# Side-chain changes in a minibinder against a YdaS family protein

The target is a YdaS family helix-turn-helix protein from Paraburkholderia.

Target sequence: MPKKTTRATDDDVQAGHAELRRAIILCGSRTELARRISVYRPCSAARIQQWQTRHMPVPPEFAPFISAAVSGRVTVDALCPDYGGWTLLREQFEIQDLNRESADA

Starting binder sequence: SLLEGLRKLLRMVKGAKTRKDAKAAIKEARKQRKALKKVKKGAKTEKDEHLYLFFYPAFIIIMRRLARKLKKRGDAELEAQAIGVIRKVAADAQ

Folding the sequences together gives this model.
């Protein structure tokens, strides 16, 4: 996996965690969120819990799959507010709708 | 270039109106995956690692869009193929 070069503040980490918690609530459980992410990339409920308990930034490599798990109701920008790669993606591709994926994911 | 290749893939995904269009996009995606994998194999420095921060997420987001499109259309076969490419690219990125 490519290294992350982001520098997260405590506020950014807390905001991302709040959005992750919202994704968990929308799915009904960490287990269900993990199942939906695992369609694309292996992910366990324990891994999700680890992000929440270790005060770690939500990993940007999982943000698109978390967002997809809830049909874009949770956004990659909100999950990883300190990750400059979303700005770069929007600037280089007409992917302004990164978070306007269909409701059916 | 890799950037131009991903832009082409995005245009094909956005414009994929028919099953034939979706098949062409998947074929192009497999081609672009090979190109990304080849560049990764040659990567030796921290500058080369920028590829993971940009091109792999970009590829995945584009292909996720195609997969969701195919799911909405009820094309389980092509949806599975698109998801298969995503899974392979995610594994390549590790």
């Amino acid at each position: 996996m490519p290294k992350k070069t982001t520098r997260a503040t405590d506020d950014d980490v807390q905001a991302g965690h709040a959005e992750l918690r919202r994704a968990i609530i929308l799915c009904g459980s960490r287990t269900e969120l993990a199942r939906r992410i695992s369609v694309y990339r292996p992910c366990s409920a324990a891994r999700i819990q680890q992000w929440q308990t270790r005060h770690m930034p939500v990993p940007p490599e999982f943000a698109p799959f978390i967002s997809a798990a809830v049909s874009g109701r949770v956004t990659v920008d909100a999950l990883c507010p300190d990750y400059g790669g979303w700005t770069l993606l929007r600037e280089q591709f007409e992917i302004q709708d990164l978070n306007r994926e269909s409701a059916d994911a | 270039s890799l950037l131009e290749g991903l832009r082409k893939l995005l245009r094909m995904v956005k414009g994929a109106k028919t099953r034939k269009d979706a098949k062409a996009a998947i074929k192009e995606a497999r081609k672009q995956r090979k190109a990304l994998k080849k560049v990764k194999k040659g990567a030796k420095t921290e500058k080369d690692e920028h590829l993971y921060l940009f091109f792999y997420p970009a590829f995945i987001i584009i292909m996720r869009r195609l997969a969701r499109k195919l799911k909405k259309r009820g094309d389980a076969e092509l949806e599975a193929q698109a998801i298969g490419v995503i899974r392979k690219v995610a594994a390549d990125a590790q």

All structures and all shifts in binding described here come from computation, not measurement.

## 1. R7V

The R7V variant, modelled in complex with the target, is seemingly a much weaker binder than the starting design. In binder helix 1, Arg7 hydrogen-bonds to the backbone of target Gln92 and lies against Phe93. Valine is short and has no side-chain donor, which may explain the loss, although the variant cannot be placed reliably on the target. The starting design remains the baseline.

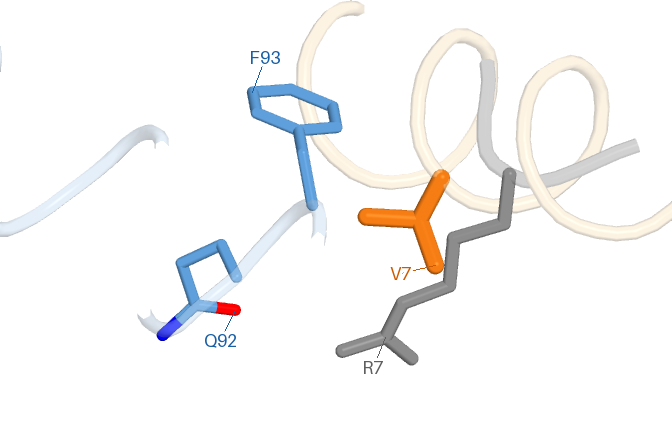
R7V near target Gln92 and Phe93, with the old side chain in gray, the new one in orange and target residues in blue. Each close-up shows one of several predicted models, with close polar atoms joined by dashes; the text goes by what most predictions agree on, which may be fewer bonds.

## 2. R64K

Consider R64K, which tends to worsen predicted binding. Arg64, in binder helix 3, hydrogen-bonds to the backbones of target Pro64 and Leu98 and touches Pro64 and Ala68. Lysine keeps the charge but yields no dependable binding geometry, suggesting that positive charge alone does not satisfy this site. The change is dropped.

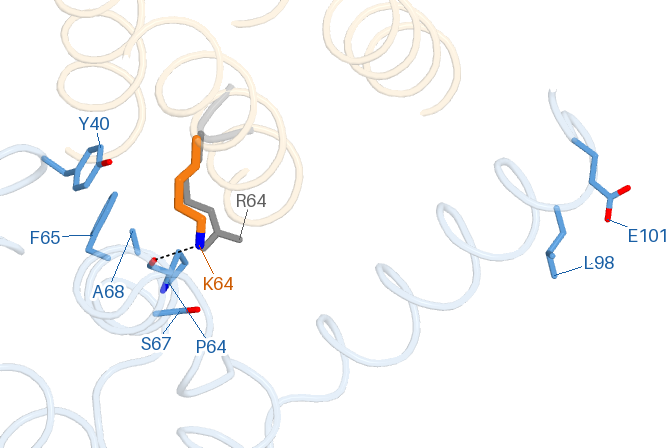
R64K with target Pro64, Ala68, Leu98 and their neighbours.

## 3. R64L+K71R

Under R64L+K71R, computed binding improves greatly over the baseline. Binder Leu64 gives up the arginine's hydrogen bonds and nestles among target Tyr40, Pro64, Phe65 and Ala68, a largely nonpolar patch suited to an aliphatic side chain. Binder Arg68 trades its salt bridge with target Glu101 for a hydrogen bond to the backbone of target Ser71.

Position 71, also in binder helix 3, makes no lasting contact as lysine or arginine. Leu64 is therefore the likelier source of the gain, but it is not tested alone. Both changes enter the baseline.

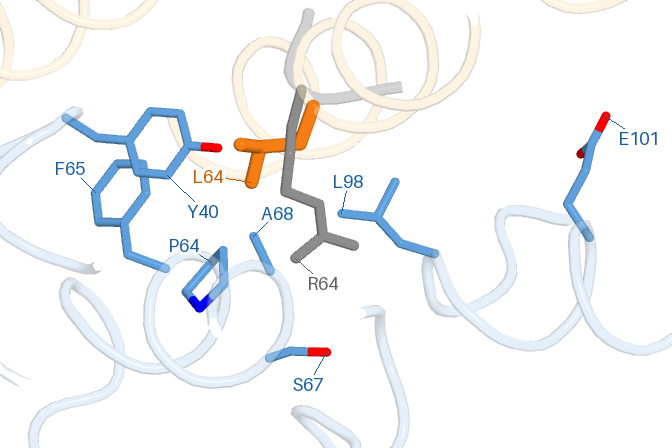
R64L among target Tyr40, Pro64, Phe65 and Ala68.

## 4. L64P+R65E

The binder is modified through L64P+R65E, and its predicted affinity falls sharply. Proline at binder position 64 retains target Tyr40 and Ala68 but loses Pro64 and Phe65, and it may distort helix 3. Binder Glu65 still touches target Leu98 but cannot reproduce the arginine's salt bridge to target Glu101. Either change could be responsible, and neither is kept.

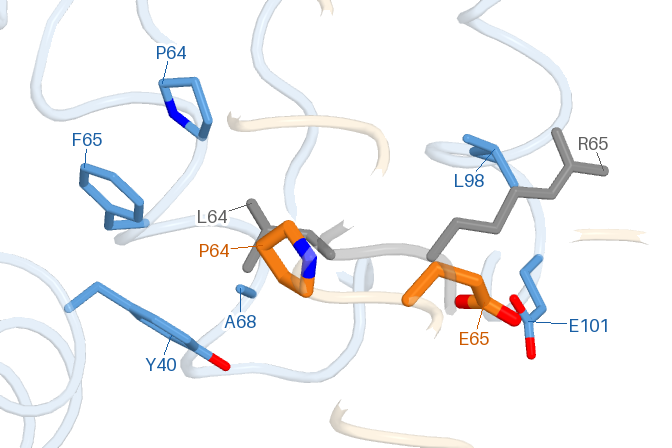
L64P+R65E with target Tyr40, Pro64, Phe65, Ala68, Leu98 and Glu101.

## 5. L6W+R71F

As for L6W+R71F, the design ends up with worse predicted binding. In binder helix 1, Trp6 keeps the leucine's contact with target Phe93 and adds Leu89, while binder position 71 remains unengaged. Other contacts appear, but binder Ala58 loses target Phe93 and binder Ile83 loses target Val39. The bulky indole may disturb nearby packing, though a cost from the new phenylalanine cannot be excluded. The pair is discarded.

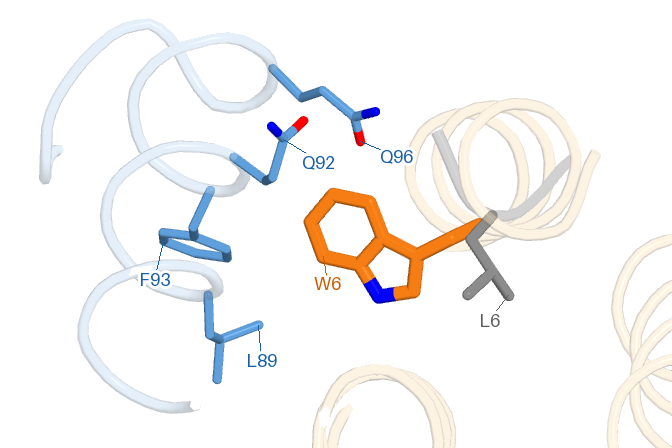
L6W beside target Leu89, Gln92, Phe93 and Gln96.

## 6. L64V+R68Y

With L64V+R68Y in place, the modelled binder appears to underperform the baseline. Binder Val64 reaches only Tyr40 of the target patch that leucine covers. A turn along helix 3, binder Tyr68 touches target Ala103 and lacks the arginine's hydrogen bond to target Ser71. Valine is plausibly too short, but the two effects are not separated. The baseline stands.

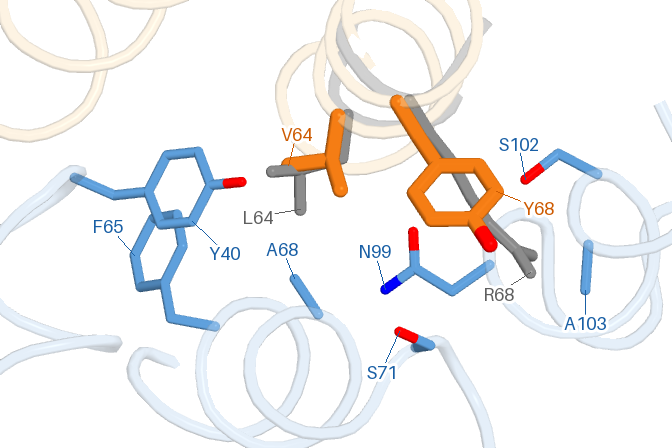
L64V+R68Y with target Tyr40, Phe65, Ala68, Ser71 and Ala103.

## 7. L53Y+I86V

The L53Y+I86V variant, as modelled, is seemingly a weaker binder. In binder helix 3, Tyr53 preserves the packing and main-chain hydrogen bond with target Tyr83 and adds Pro60. In helix 4, binder Val86 meets target Tyr40 and Phe65 just as isoleucine does. The cost may be indirect, since binder Leu64 loses contact with target Phe65 and Ala68. Neither change is carried forward.

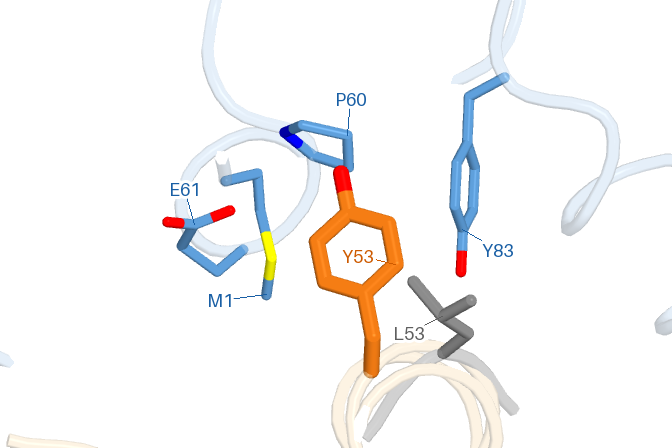
L53Y near target Met1, Pro60, Glu61 and Tyr83.

## 8. L10Y

Consider L10Y, which tends to improve computed binding. In the baseline, Leu10 of binder helix 1 rests on target Phe93, whereas tyrosine rests on Ile95. Binder Leu3 also gains target Gln92, and binder Arg65 bonds to the backbone of target Asp97, although the hydrogen bond to target Ser71 disappears. The broad ring may fit better against the target loop carrying Ile95. L10Y joins the baseline.

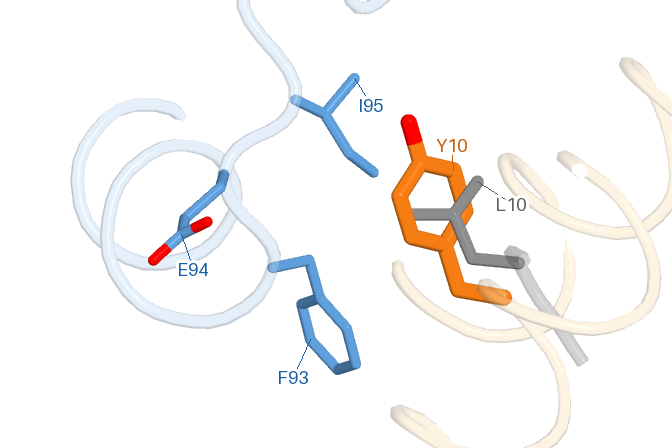
L10Y beside target Phe93, Glu94 and Ile95.

## 9. P57I

With P57I, predicted binding improves over the baseline. Pro57, within binder helix 3, only grazes target Tyr83 and Trp86, while isoleucine packs against both and against Pro60. Neighbouring binder Tyr56 gains a hydrogen bond to target Arg41 and a contact with Glu61. Replacing proline also restores a backbone amide hydrogen, so the benefit may reflect a more regular helix as well as closer contact with target Trp86. P57I is carried forward.

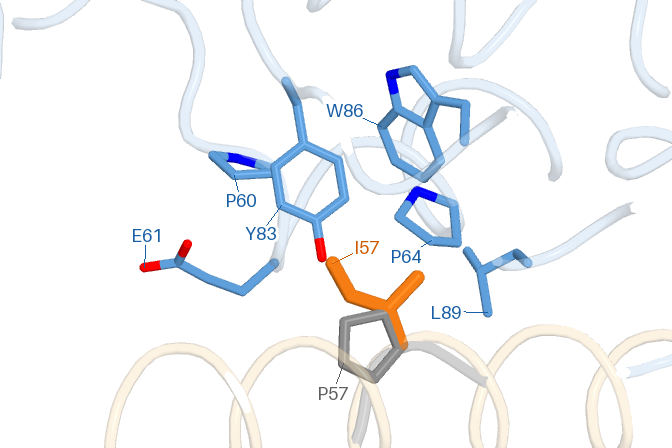
P57I with target Pro60, Tyr83, Trp86 and nearby residues.

## 10. E46Q

The binder is altered by E46Q, and its expected affinity holds steady. Neither glutamate nor glutamine at this helix 3 position contacts the target persistently, so the charge probably matters little to the interface. The baseline keeps Glu46.

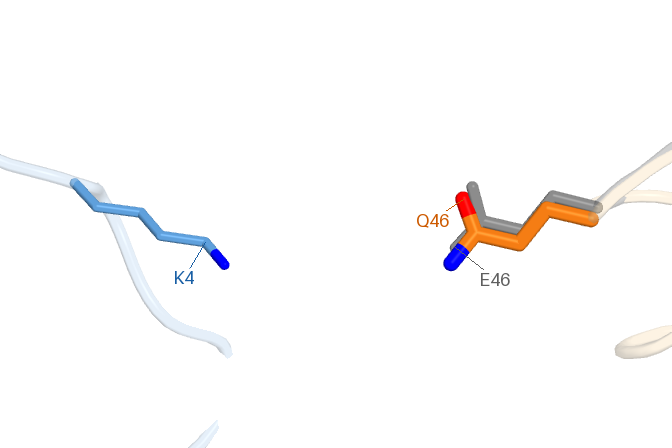
E46Q shown with target Lys4.

## 11. L3M

As for L3M, the design is predicted to bind about as well as before. Leu3 in binder helix 1 touches target Phe93, and the longer, flexible methionine reaches Gln92 as well. Either hydrophobic side chain seems adequate beside the aromatic ring. The change is not adopted.

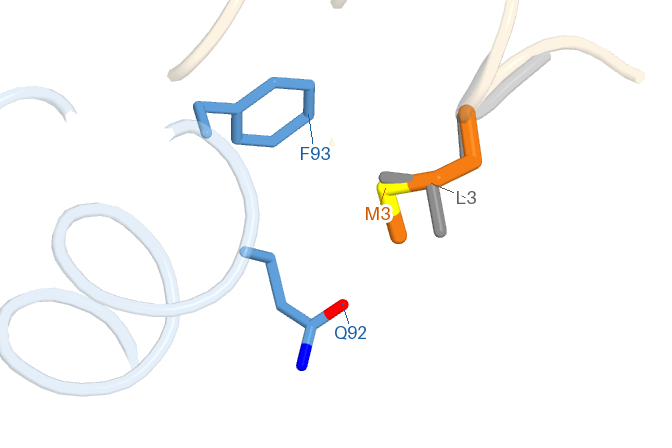
L3M next to target Gln92 and Phe93.

## 12. I57T

With I57T in place, the modelled binder appears to match the baseline. Binder Thr57 holds target Trp86 but loses Pro60 and Tyr83, which binder Leu53 now covers. This suggests that the earlier gain at position 57 does not require isoleucine's full nonpolar surface, and that a beta-branched replacement for proline may suffice. Ile57 stays in the baseline.

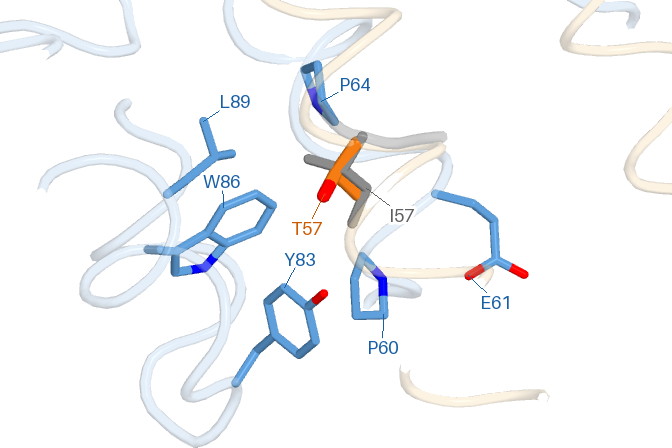
I57T among target Pro60, Tyr83, Trp86 and their neighbours.

## 13. R68A+A91G

The R68A+A91G variant, modelled with the target, is seemingly no different as a binder. In this baseline, binder Arg68 merely brushes target Ala68, Arg100 and Glu101, so shortening it to alanine removes little. Position 91 in binder helix 4 has no stable contact before or after. Neither change is retained.

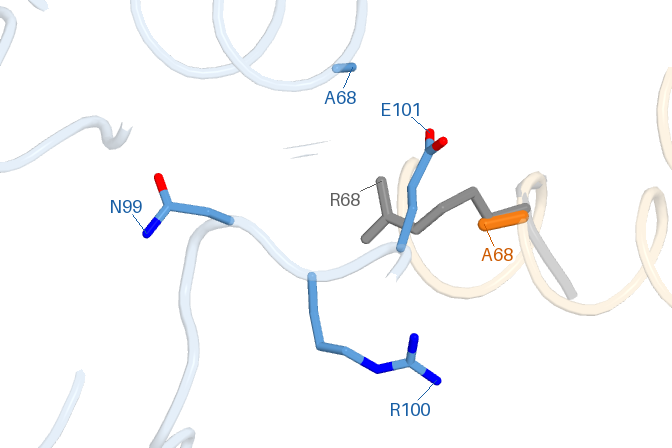
R68A near target Ala68, Asn99, Arg100 and Glu101.

## 14. L53F+R87S

Consider L53F+R87S, which tends to leave predicted binding alone. Binder Leu53 touches only target Glu61, whereas phenylalanine also spreads over Met1, Pro2, Pro60 and Tyr83. In helix 4, binder Arg87 bonds to the backbones of target Ser38 and Val39 and leans on Tyr40, while serine offers just a bond to the Tyr40 backbone. A gain and a loss may cancel, or both changes may be neutral. The baseline is unchanged.

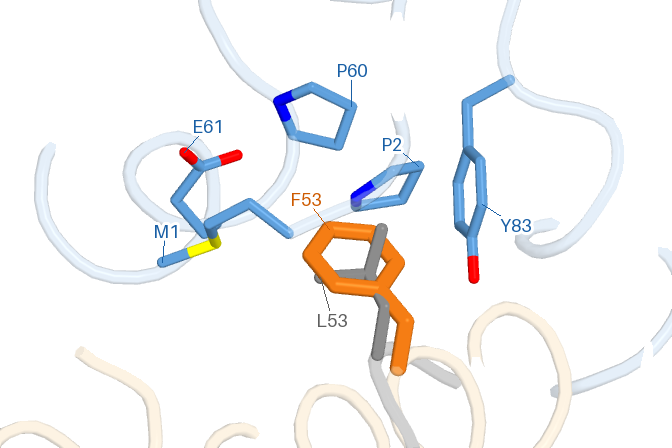
L53F with target Met1, Pro2, Pro60, Glu61 and Tyr83.

## 15. R65Q

Under R65Q, computed binding holds steady against the baseline. Binder Gln65 preserves the hydrogen bond to the backbone of target Asp97, and its packing shifts from target Glu101 to Arg100. A neutral donor apparently serves as well as a charged one. The binder keeps Arg65.

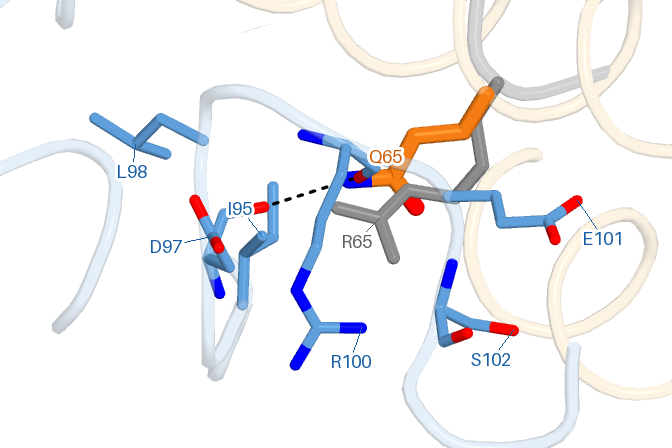
R65Q alongside target Asp97, Arg100 and Glu101.

## 16. I86V

The binder is modified through I86V alone, and its predicted affinity stays level. Valine is smaller but still contacts target Tyr40 and Phe65, while binder Leu64 slips away from target Ala68. This points toward L53Y as the liability in design 7, although the baselines differ. The change is not kept.

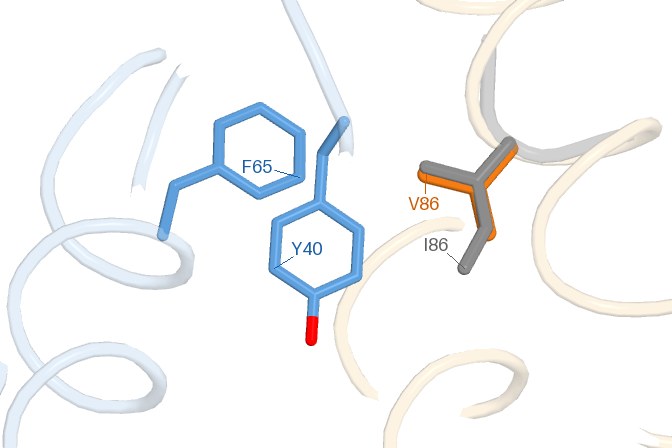
I86V beside target Tyr40 and Phe65.

## 17. F54L

As for F54L, computed binding ends up about where it was. Phe54 in binder helix 3 lies against target Leu88, Leu89, Gln92 and Phe93, and leucine covers much the same surface, exchanging Gln92 for Gly85. Binder Arg7 meanwhile swaps its bond to the target Gln92 backbone for a salt bridge with Glu94. Hydrophobic bulk seems sufficient at position 54 without an aromatic ring. The baseline retains Phe54.

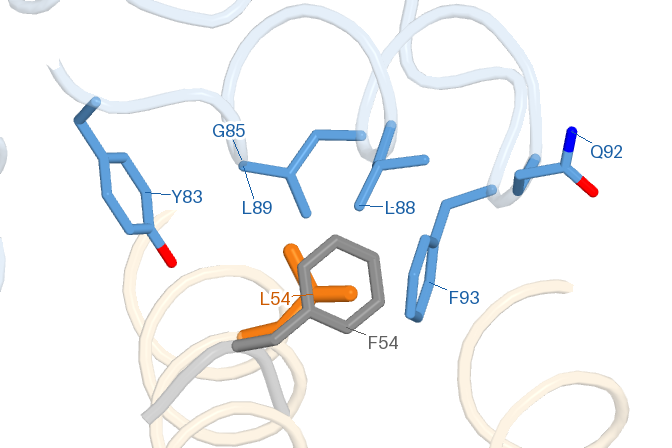
F54L with target Gly85, Leu88, Leu89, Gln92 and Phe93.

## 18. R87Q+Q94E

With R87Q+Q94E in place, the binder is predicted to match the baseline. Binder Gln87 keeps the bond to the target Val39 backbone and the packing against Tyr40, losing the bond to Ser38. The binder's C-terminal residue 94 only skims target Arg41 in either form, and glutamate makes no salt bridge there. The pair is set aside.

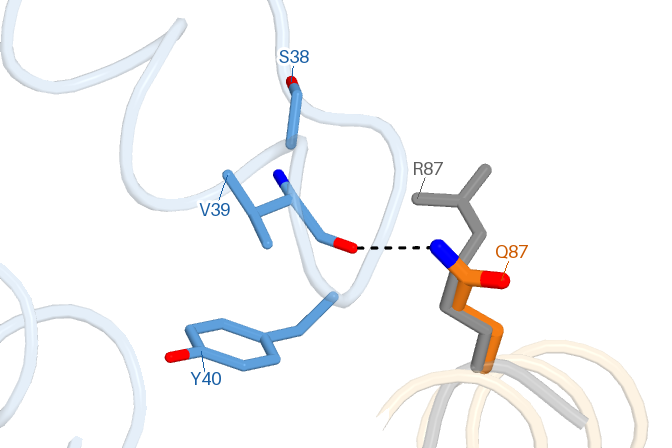
R87Q near target Ser38, Val39 and Tyr40.

## 19. R65H

The modelled R65H variant seemingly binds no differently from the baseline. Binder His65 maintains the backbone bond to target Asp97, adds one to Arg100, and lies against Arg100 and Glu101. The extra contacts bring no evident advantage, consistent with a position that accepts several polar donors. The change is not adopted.

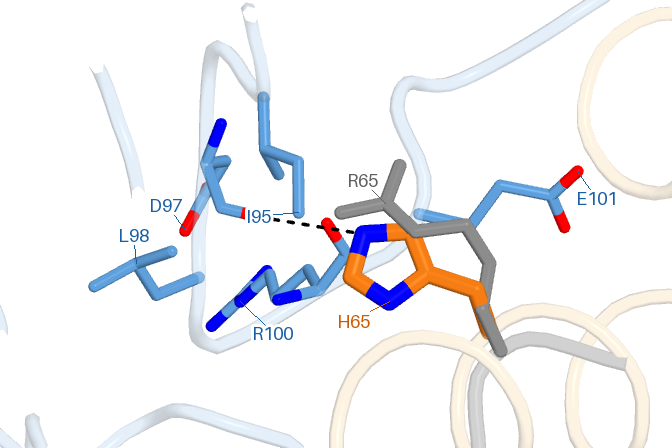
R65H with target Asp97, Arg100 and Glu101.

## Final design

The best design carries L10Y+P57I+R64L+K71R. It is predicted to bind far better than the starting design, and its interface is modelled with confidence.

Final binder sequence: SLLEGLRKLYRMVKGAKTRKDAKAAIKEARKQRKALKKVKKGAKTEKDEHLYLFFYIAFIIIMLRLARKLRKRGDAELEAQAIGVIRKVAADAQ

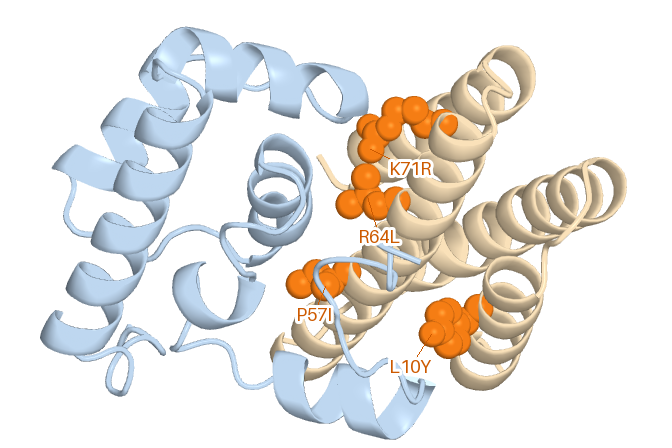
The final complex, with the target in pale blue, the binder in pale orange and side chains that differ from the start as orange spheres.

## What the target wants from a binder

The predictions favor a nonpolar face on binder helix 3. Leucine is the preferred residue among those tried at position 64, spanning target Tyr40, Pro64, Phe65 and Ala68, although its gain is seen only together with K71R. Position 57 does better with isoleucine or threonine than with proline, and position 54 accepts phenylalanine or leucine against target Leu88, Leu89 and Phe93. Binder Ala58, Ile60 and Ile61 complete this face but are not varied.

In binder helix 1, the predictions favor tyrosine at 10 against target Ile95, arginine at 7 beside target Gln92, and aliphatic side chains at 3 and 6 around target Phe93. In helix 4, binder Ile83 and an isoleucine or valine at 86 cover target Tyr40. Binder positions 65 and 87 tolerate several polar side chains, all of which hydrogen-bond to the target backbone.

The changes to avoid, on these predictions, are valine at binder position 7, lysine at 64 and proline within the contact face of helix 3. The pairs L64P+R65E, L64V+R68Y, L6W+R71F and L53Y+I86V are also disfavored, with less certainty about their individual members. Extra contacts at binder positions 3, 53 and 65 bring no predicted gain in the designs examined.